A proline near the end of a short helix is the landmark of this site. With a nearby valine, leucine and isoleucine, it forms a nonpolar ridge, flanked by a tyrosine, a glutamate and a loop bearing a phenylalanine. The target is an NYN domain-containing protein from the Parcubacteria group, and the sequence shown may be just one domain of it.

Target: MRLPGRIFFWGGGERGKMRKVAVLVDYENMILASVPAGQVIDFDSLMRSIRDEIGVVKVAMAFLPLGAFLSDQTIRNLDEVGIDCVACPRYDVAGTGKEKDKVDSRMIALAKKLFDEHSDVTDIAIISNDGDFTPLVTFFQHRGKTVTLFGLGEISGALKRVVDIVRIAPVKNS

Starting binder: MKKFNFSKKTQDKLKKLARELMKKAREARREAKKNGNKYDRKLIEDLVREKYKGVRDEFSLLDFAEFVVFVRSQ

This is the structural model for those sequences.
């Protein structure tokens, strides 16, 4: 059986290059959103969906505040699906809104640095409901990248309006 | 499978907080459905943050929220 046309063979033959994706996970935001949702992200299904619908995953990172009791199991579970954990500095043991603000700033700074190291990335997948990532979306779009947003439950309206593609993250019952 | 290795006293305290949060979530969903209103998920997220303040010396917000999800899954 012959392969489907240019999309299957190279995915983007008329575009000249295979689509390569950087995945950025706002992990605390996603766990917090799962409380009212009654569901959690199925990260294995999420990564499969990204590969199937967007392209080859070049880098995948989850941004986590370093908490006093942060479980090694969380880190291992993400690693098993290809997501590297990036610890954000603890200036506050409690992981308050201030820590969330610092996680957001850390994620933005590292994402920009990764752009320099992975300039062949064509797509950014952001996993968050948080509107504070609007400047990061604009940063990537200005540089010719397509931004796909995956969210759980209620996504910020501002964020939805600026990204190129909006998806509901795959979930599993919890 | 996520496990929490806490004292029984700590587990009982966290389970009580988690059950209160899940009850509020169920009530908010039912009220929104009855009134034809949008379920206010941000209200529940804010309540998680509020309850977290009572345990913030022992846990990160992420750890607390994951424990709430864990209790729900039991």

Nothing here is tested at the bench: every structure and every change in binding is a computed prediction.

The binder is a three-helix miniprotein of 74 residues. In the starting model, its R29, Y39, R41, I44 and E45 gather around the target's proline, P36, while its V48 rests on target L32 and V35. From the third helix, L62 lies against target Y27, E28 and I31, and E66 hydrogen bonds to target Y27 and T74. Each trial modifies the best design so far, called the reference, and is compared with it.

## Trial 1: K2E and E58L

Together, K2E and E58L give a large predicted loss. In the reference, K2 sits near the binder's N-terminus without a steady target contact, and E58, at the end of the second helix, only grazes target F69. The variant has no reliable bound arrangement, so its contacts cannot be read. Leucine might seem a natural partner for a phenylalanine, but any such benefit is hidden, and the loss cannot be assigned to either substitution. Neither is kept.

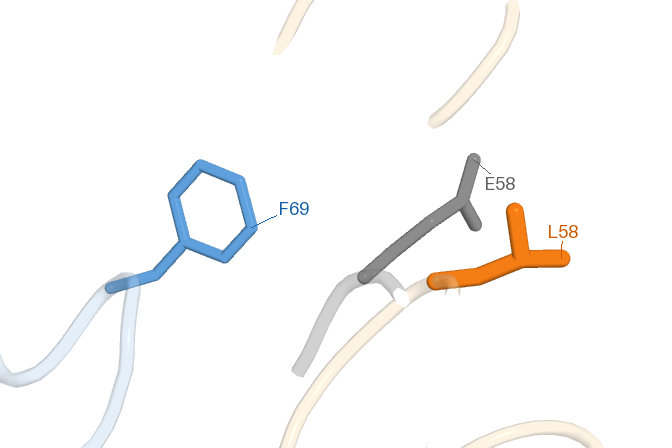
Binder E58L near target F69, with the variant laid onto the reference pose, the old side chain in gray, the new one in orange and the target in blue. Throughout, dashed lines are the polar contacts of just the one model drawn; some don't hold up in repeat predictions, and the text doesn't count them.

## Trial 2: R41I and R49E

The variant with R41I and R49E comes out far behind in the prediction. Both positions are in the binder's second helix, where R41 lies against target P36 and G153, and R49 brushes target L32. After the change, the model cannot place the binder with confidence. The pair shortens a long, flexible side chain and makes the helix markedly less positive. Either effect could matter, and the reference stays as it is.

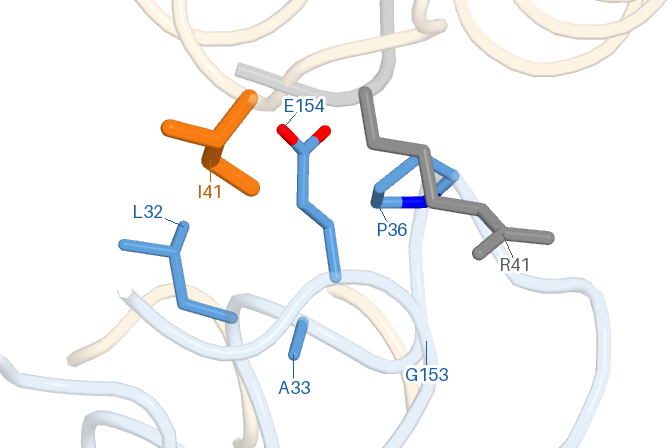
Binder R41I beside target L32, A33, P36, G153 and E154, with the variant laid onto the reference pose.

## Trial 3: L62I

L62I brings a large predicted loss. The leucine, early in the binder's third helix, nestles among target Y27, E28 and I31, whereas the isoleucine variant finds no convincing position on the target. The two side chains are equal in size and similarly nonpolar, but isoleucine branches next to the backbone. That suggests a spot sensitive to shape, where hydrophobicity alone is not enough. L62 stays.

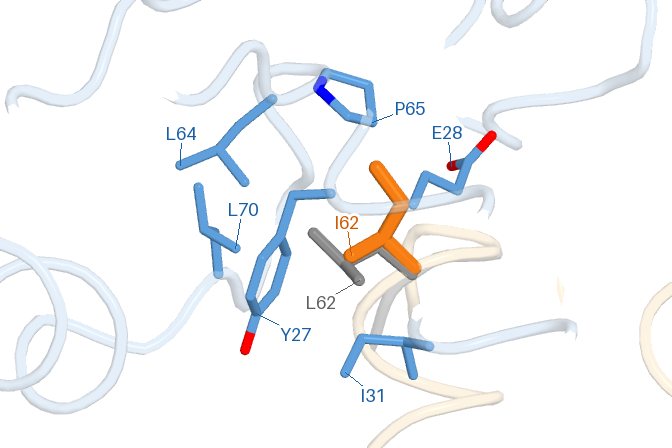
Binder L62I among target Y27, E28, I31, L64, P65 and L70, with the variant laid onto the reference pose.

## Trial 4: R29Y

With R29Y, the design falls far behind in the prediction. R29 reaches from the binder's first helix to hydrogen bond with the backbone of target P36. Proline has no backbone NH, so its carbonyl is the available partner, and arginine is a long, adaptable donor. Tyrosine can also donate, but its rigid ring may not deliver the hydroxyl to the same place. No dependable pose emerges to check this, and the substitution is dropped.

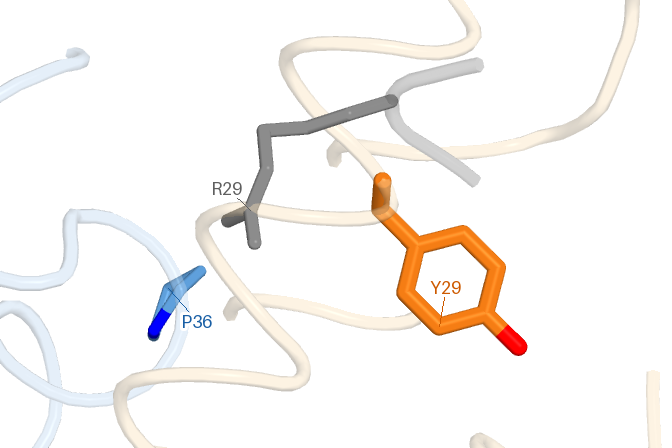
Binder R29Y next to target P36, with the variant laid onto the reference pose.

## Trial 5: Y52S

Y52S produces a large predicted loss. Y52, in the binder's second helix, has no steady contact with the target, yet the serine variant cannot be confidently placed. Interface contacts do not explain this. One possibility is that a large ring here helps hold the binder's helices together, a job serine is too small to do. The reference is unchanged.

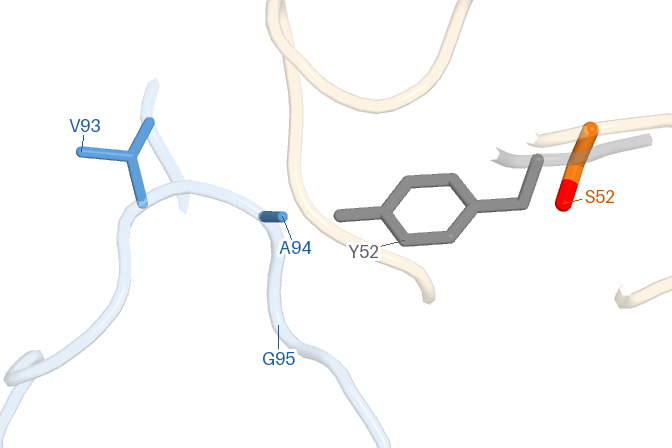
Binder Y52S with target V93, A94 and G95, the variant laid onto the reference pose.

## Trial 6: R41Q and R56P

Combining R41Q with R56P leaves the design far behind in the prediction. Binder R41 rests on target P36 and G153, while R56, late in the same helix, makes no lasting target contact. The variant yields no trustworthy complex. Proline removes a backbone hydrogen bond donor and can break a helix, which makes R56P a plausible cause, though this trial cannot separate the two. Both are discarded.

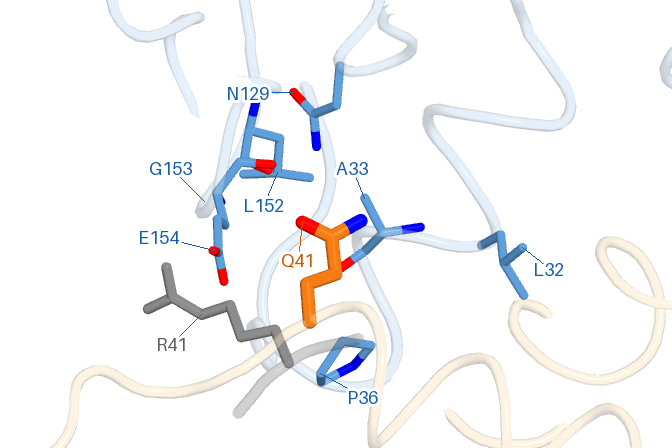
Binder R41Q near target L32, A33, P36, N129, G153 and E154, with the variant laid onto the reference pose.

## Trial 7: K2F

The result of K2F is a large predicted loss. The lysine, in the binder's N-terminal loop, has no consistent partner on the target, and with phenylalanine the binder's placement becomes uncertain. The contacts offer no explanation. Both variants that replace K2 have fared poorly, although only this one tests the position alone. The lysine is retained.

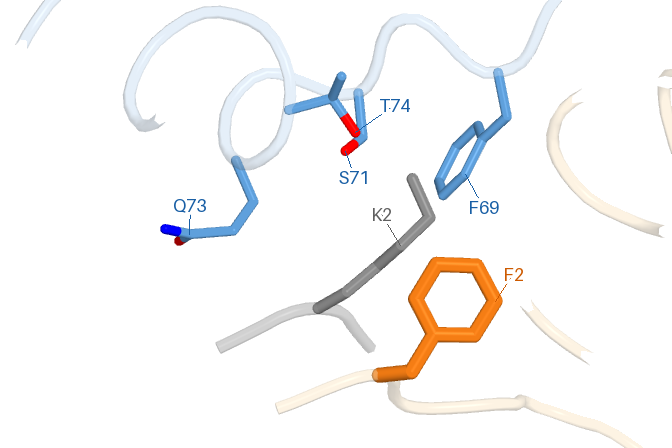
Binder K2F with target F69, S71, Q73 and T74.

## Trial 8: R41Q and V69I

R41Q and V69I together give a predicted gain. In the binder's third helix, V69 only skims target I31, S34, V35, V40 and S174, while I69 settles against I31, V35 and V40. An extra methylene plausibly closes the gap to this nonpolar patch. Binder Q41 keeps the arginine's contact with target P36 and lies against E154 instead of G153. Elsewhere, binder S73 loses touch with target S174.

The tighter packing is an attractive explanation, but neither substitution is tested alone. Glutamine at 41 is evidently acceptable in this pairing, which adds to the suspicion of R56P in trial 6. Both substitutions enter the new reference.

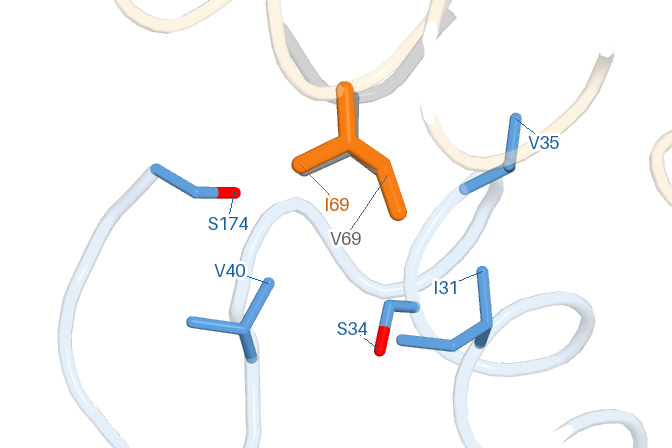
Binder V69I among target I31, S34, V35, V40 and S174.

## Trial 9: R72E

R72E comes out far behind in the prediction. Near the binder's C-terminus, R72 hydrogen bonds to the backbone of target S34 and V35 and to S174, and it leans on G38. E72 holds none of these contacts, and the binder shifts. Carbonyls left exposed at the end of a helix suit a positive hydrogen bond donor, and glutamate offers the opposite chemistry, which probably explains the loss. A new bond from binder Q41 to the backbone of target E154 does not compensate. R72 stays.

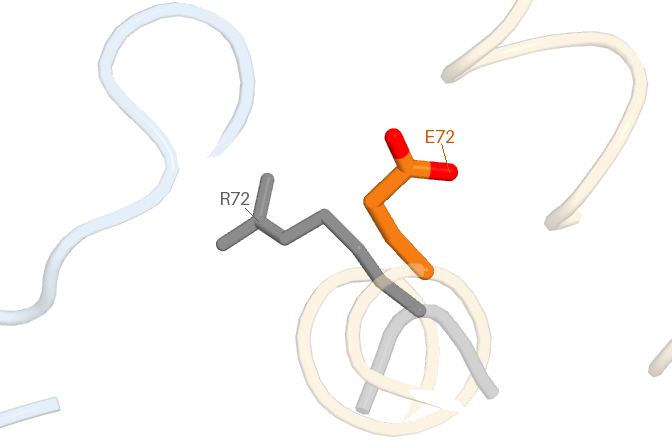
Binder R72E, with the old binder laid onto the new pose and no target residue close enough to draw.

## Trial 10: A25I

With A25I, the design comes out ahead in the prediction. The alanine, in the binder's first helix, makes no steady target contact, but isoleucine reaches target V35. The likely benefit is added nonpolar packing on the ridge, in space that a methyl group leaves empty. Because this is a single substitution, the gain can be credited to it. I25 is carried forward.

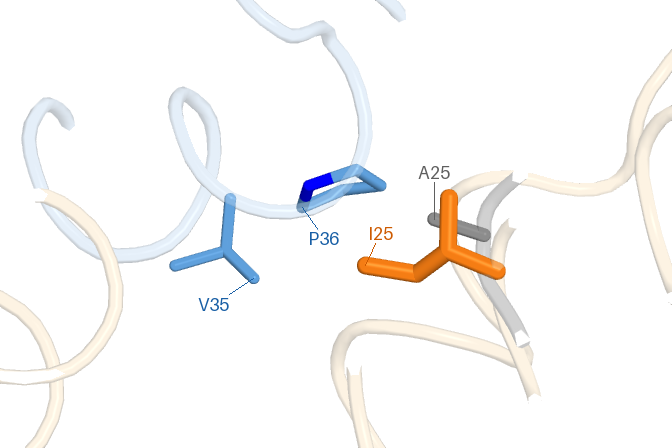
Binder A25I beside target V35 and P36.

## Trial 11: R29L

R29L gives a predicted loss. In this reference, binder R29 hydrogen bonds to the backbone of target P36 and A37. Leucine has no side-chain donor and makes only glancing contact with P36. The neighbouring binder loop also changes partners: Y39 leaves target P36 for E154, and K38 loses its salt bridge to E154. Binder I25 gains contact with P36, and Q41 bonds to the backbone of target N29, without making up the difference. As with tyrosine, the replacement seems to lack arginine's combination of reach and hydrogen bonding. It is not kept.

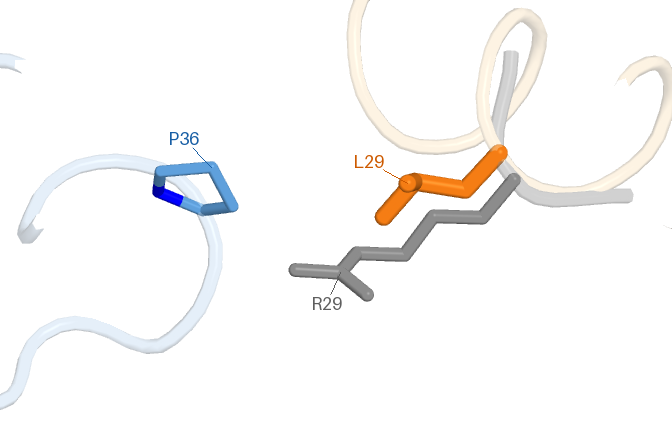
Binder R29L near target P36, with the old binder laid onto the new pose.

## Trial 12: Y39I and E45K

A large predicted loss follows from Y39I with E45K. Y39, in the loop between the binder's first two helices, covers target P36 and hydrogen bonds to its backbone. E45, in the second helix, rests on target L32 and P36. Neither I39 nor K45 keeps a steady target contact. Binder K38 also loses its salt bridge to target E154, and binder L61 moves from target E28 to L32. Aromatic rings pack well against proline, so losing the tyrosine may hurt, but the charge reversal could matter just as much. Both are set aside.

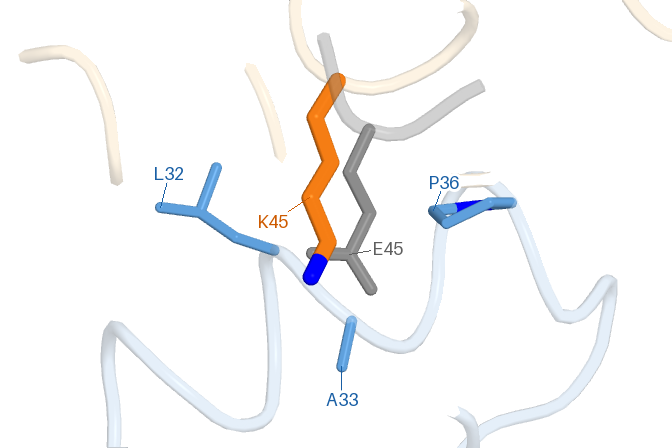
Binder E45K near target L32, A33 and P36.

## Trial 13: L62T

L62T puts the design far behind in the prediction. Binder L62 fits against target Y27, E28, I31 and P65, with a backbone hydrogen bond to E28. Threonine keeps only a hydrogen bond to Y27, and the pose moves. Binder Y39 lets go of target P36, and binder F6 leaves target F69. New polar contacts form, from binder E45 to target N29 and binder R49 to target E28, but binder K42 ends up near the like-charged target K100.

Threonine and isoleucine both branch next to the backbone, and both lose heavily here. Leucine's shape, with its bulk farther out, appears to suit this hollow, and it remains in the reference.

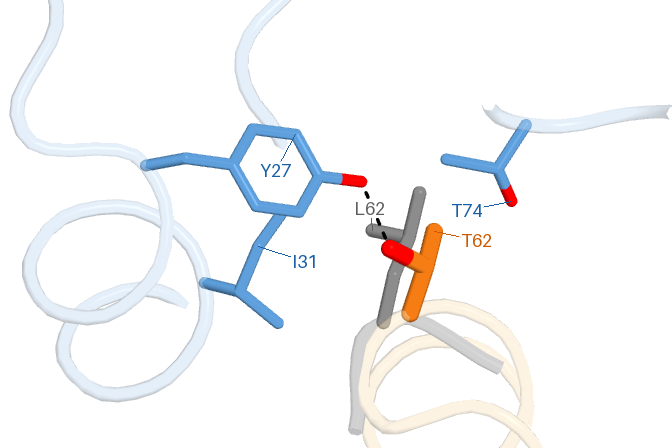
Binder L62T with target Y27, I31 and T74, the old binder laid onto the new pose.

## Trial 14: Y52W

Y52W yields a predicted gain. Neither ring makes steady contact with the target, so the effect appears indirect. Binder M22 and I25 now press on target P36, and binder Y39 lies against target E154. Meanwhile, the binder gives up the F6 contact with target F69, the R29 hydrogen bond to the P36 backbone and the K38 salt bridge to E154.

Taken with the loss for serine, this suggests that bulk at 52 helps set how the binder's helices sit together. It also shows that the R29 bond can be spared in this arrangement. W52 joins the reference.

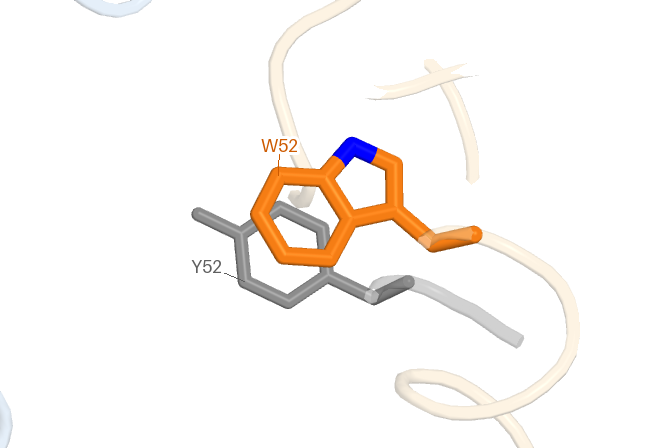
Binder Y52W, with no target residue close enough to draw.

## Trial 15: F67V

For F67V, the predicted loss is large. Neither side chain at this position in the binder's third helix touches the target steadily, yet the pose shifts. Binder M22 and I25 come off target P36, Y39 leaves target E154, and binder R56 approaches another positive residue, target R90. Binder Q41 and S60 pick up contacts with target E154 and F69, respectively. The phenylalanine may support the helical bundle from within, so that shrinking it disturbs the binding face. F67 is kept.

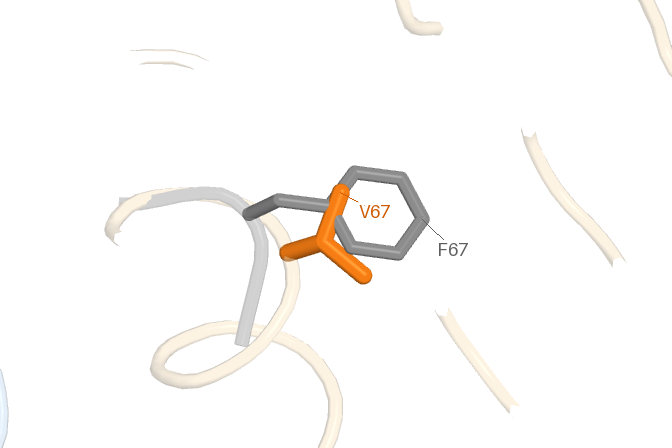
Binder F67V, with the old binder laid onto the new pose and no target residue near enough to show.

## Trial 16: L21S

The L21S variant lands far behind in the prediction. L21, in the binder's first helix, just brushes target V35, and with serine the model settles on no credible complex. So faint a contact hardly accounts for the result. A small polar residue may instead weaken the helix or its packing within the binder. The leucine stays.

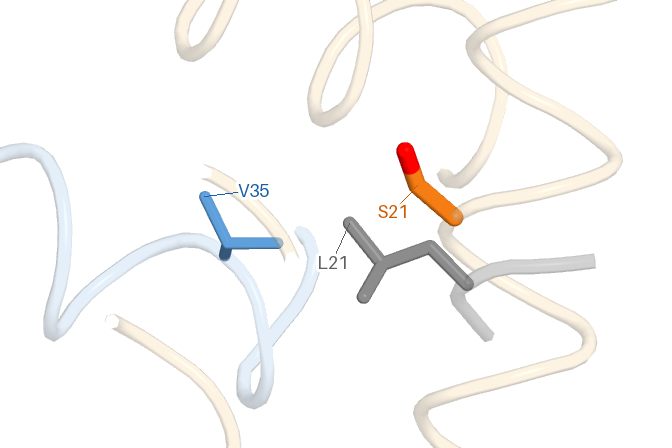
Binder L21S near target V35.

## Trial 17: D63E

D63E comes out about level in the prediction. The aspartate, in the binder's third helix, lies against target F69, while the longer glutamate has no steady target contact. The charge is preserved, and the lost contact seems to contribute little in this reference. With no clear gain, D63 is retained.

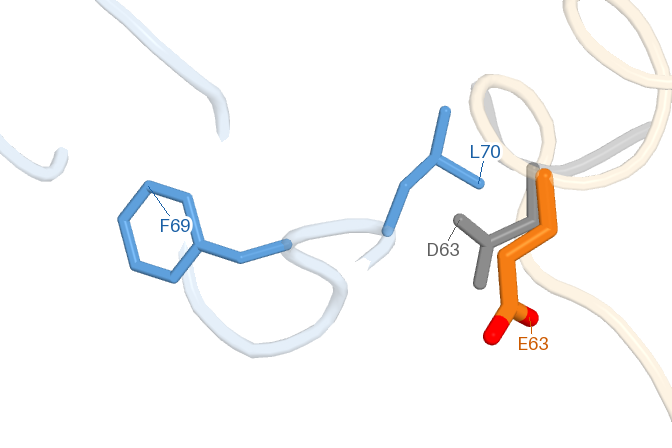
Binder D63E near target F69 and L70.

## The resulting design

The best design is the reference from trial 14, carrying A25I, R41Q, Y52W and V69I. It comes out far ahead of the start in the prediction, and its interface is modelled with confidence.

Final binder: MKKFNFSKKTQDKLKKLARELMKKIREARREAKKNGNKYDQKLIEDLVREKWKGVRDEFSLLDFAEFVIFVRSQ

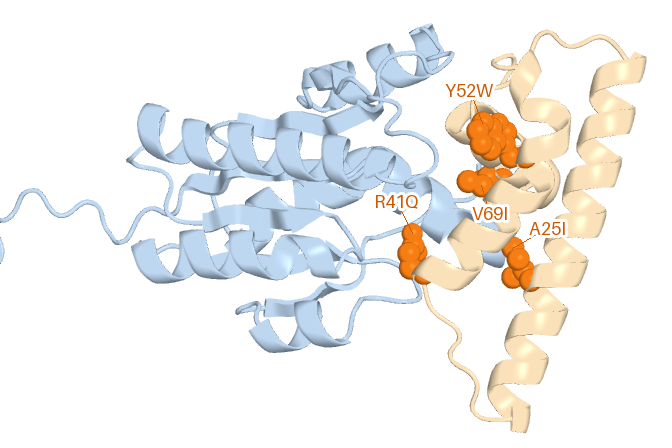
The whole final complex, with the target in pale blue, the binder in pale orange and the side chains that differ from the start as orange spheres.

## What the target wants

The predictions favor close nonpolar packing along the target ridge of I31, L32, V35 and P36. In the final model, binder M22, I25 and I44 surround P36, V48 covers L32 and V35, and I69 spans I31, S34, V35, G38 and V40. Isoleucine at 25 helps on its own, while the evidence for I69 is shared with Q41. Binder position 62 favors leucine, which fits against target Y27, E28, I31, A68 and L70.

Around this patch, the predictions favor well-placed polar groups. Binder R72 donates to the target backbone, now at P36. Binder E66 bonds to target Y27, Q41 to the N29 backbone and N129, and E45 to N29, with a salt bridge to K100. E66 is never varied and E45 changes only alongside Y39, so their individual importance is uncertain. Either acidic residue serves at binder position 63.

Away from direct contact, the predictions favor tryptophan at 52, phenylalanine at 67 and leucine at 21, probably to support the binder's fold. They argue against shrinking these residues, putting isoleucine or threonine at 62, or making 72 acidic. Binder R29 and K2 also deserve caution: neither holds a steady target contact in the final model, yet every variant that replaces them comes out behind in the prediction.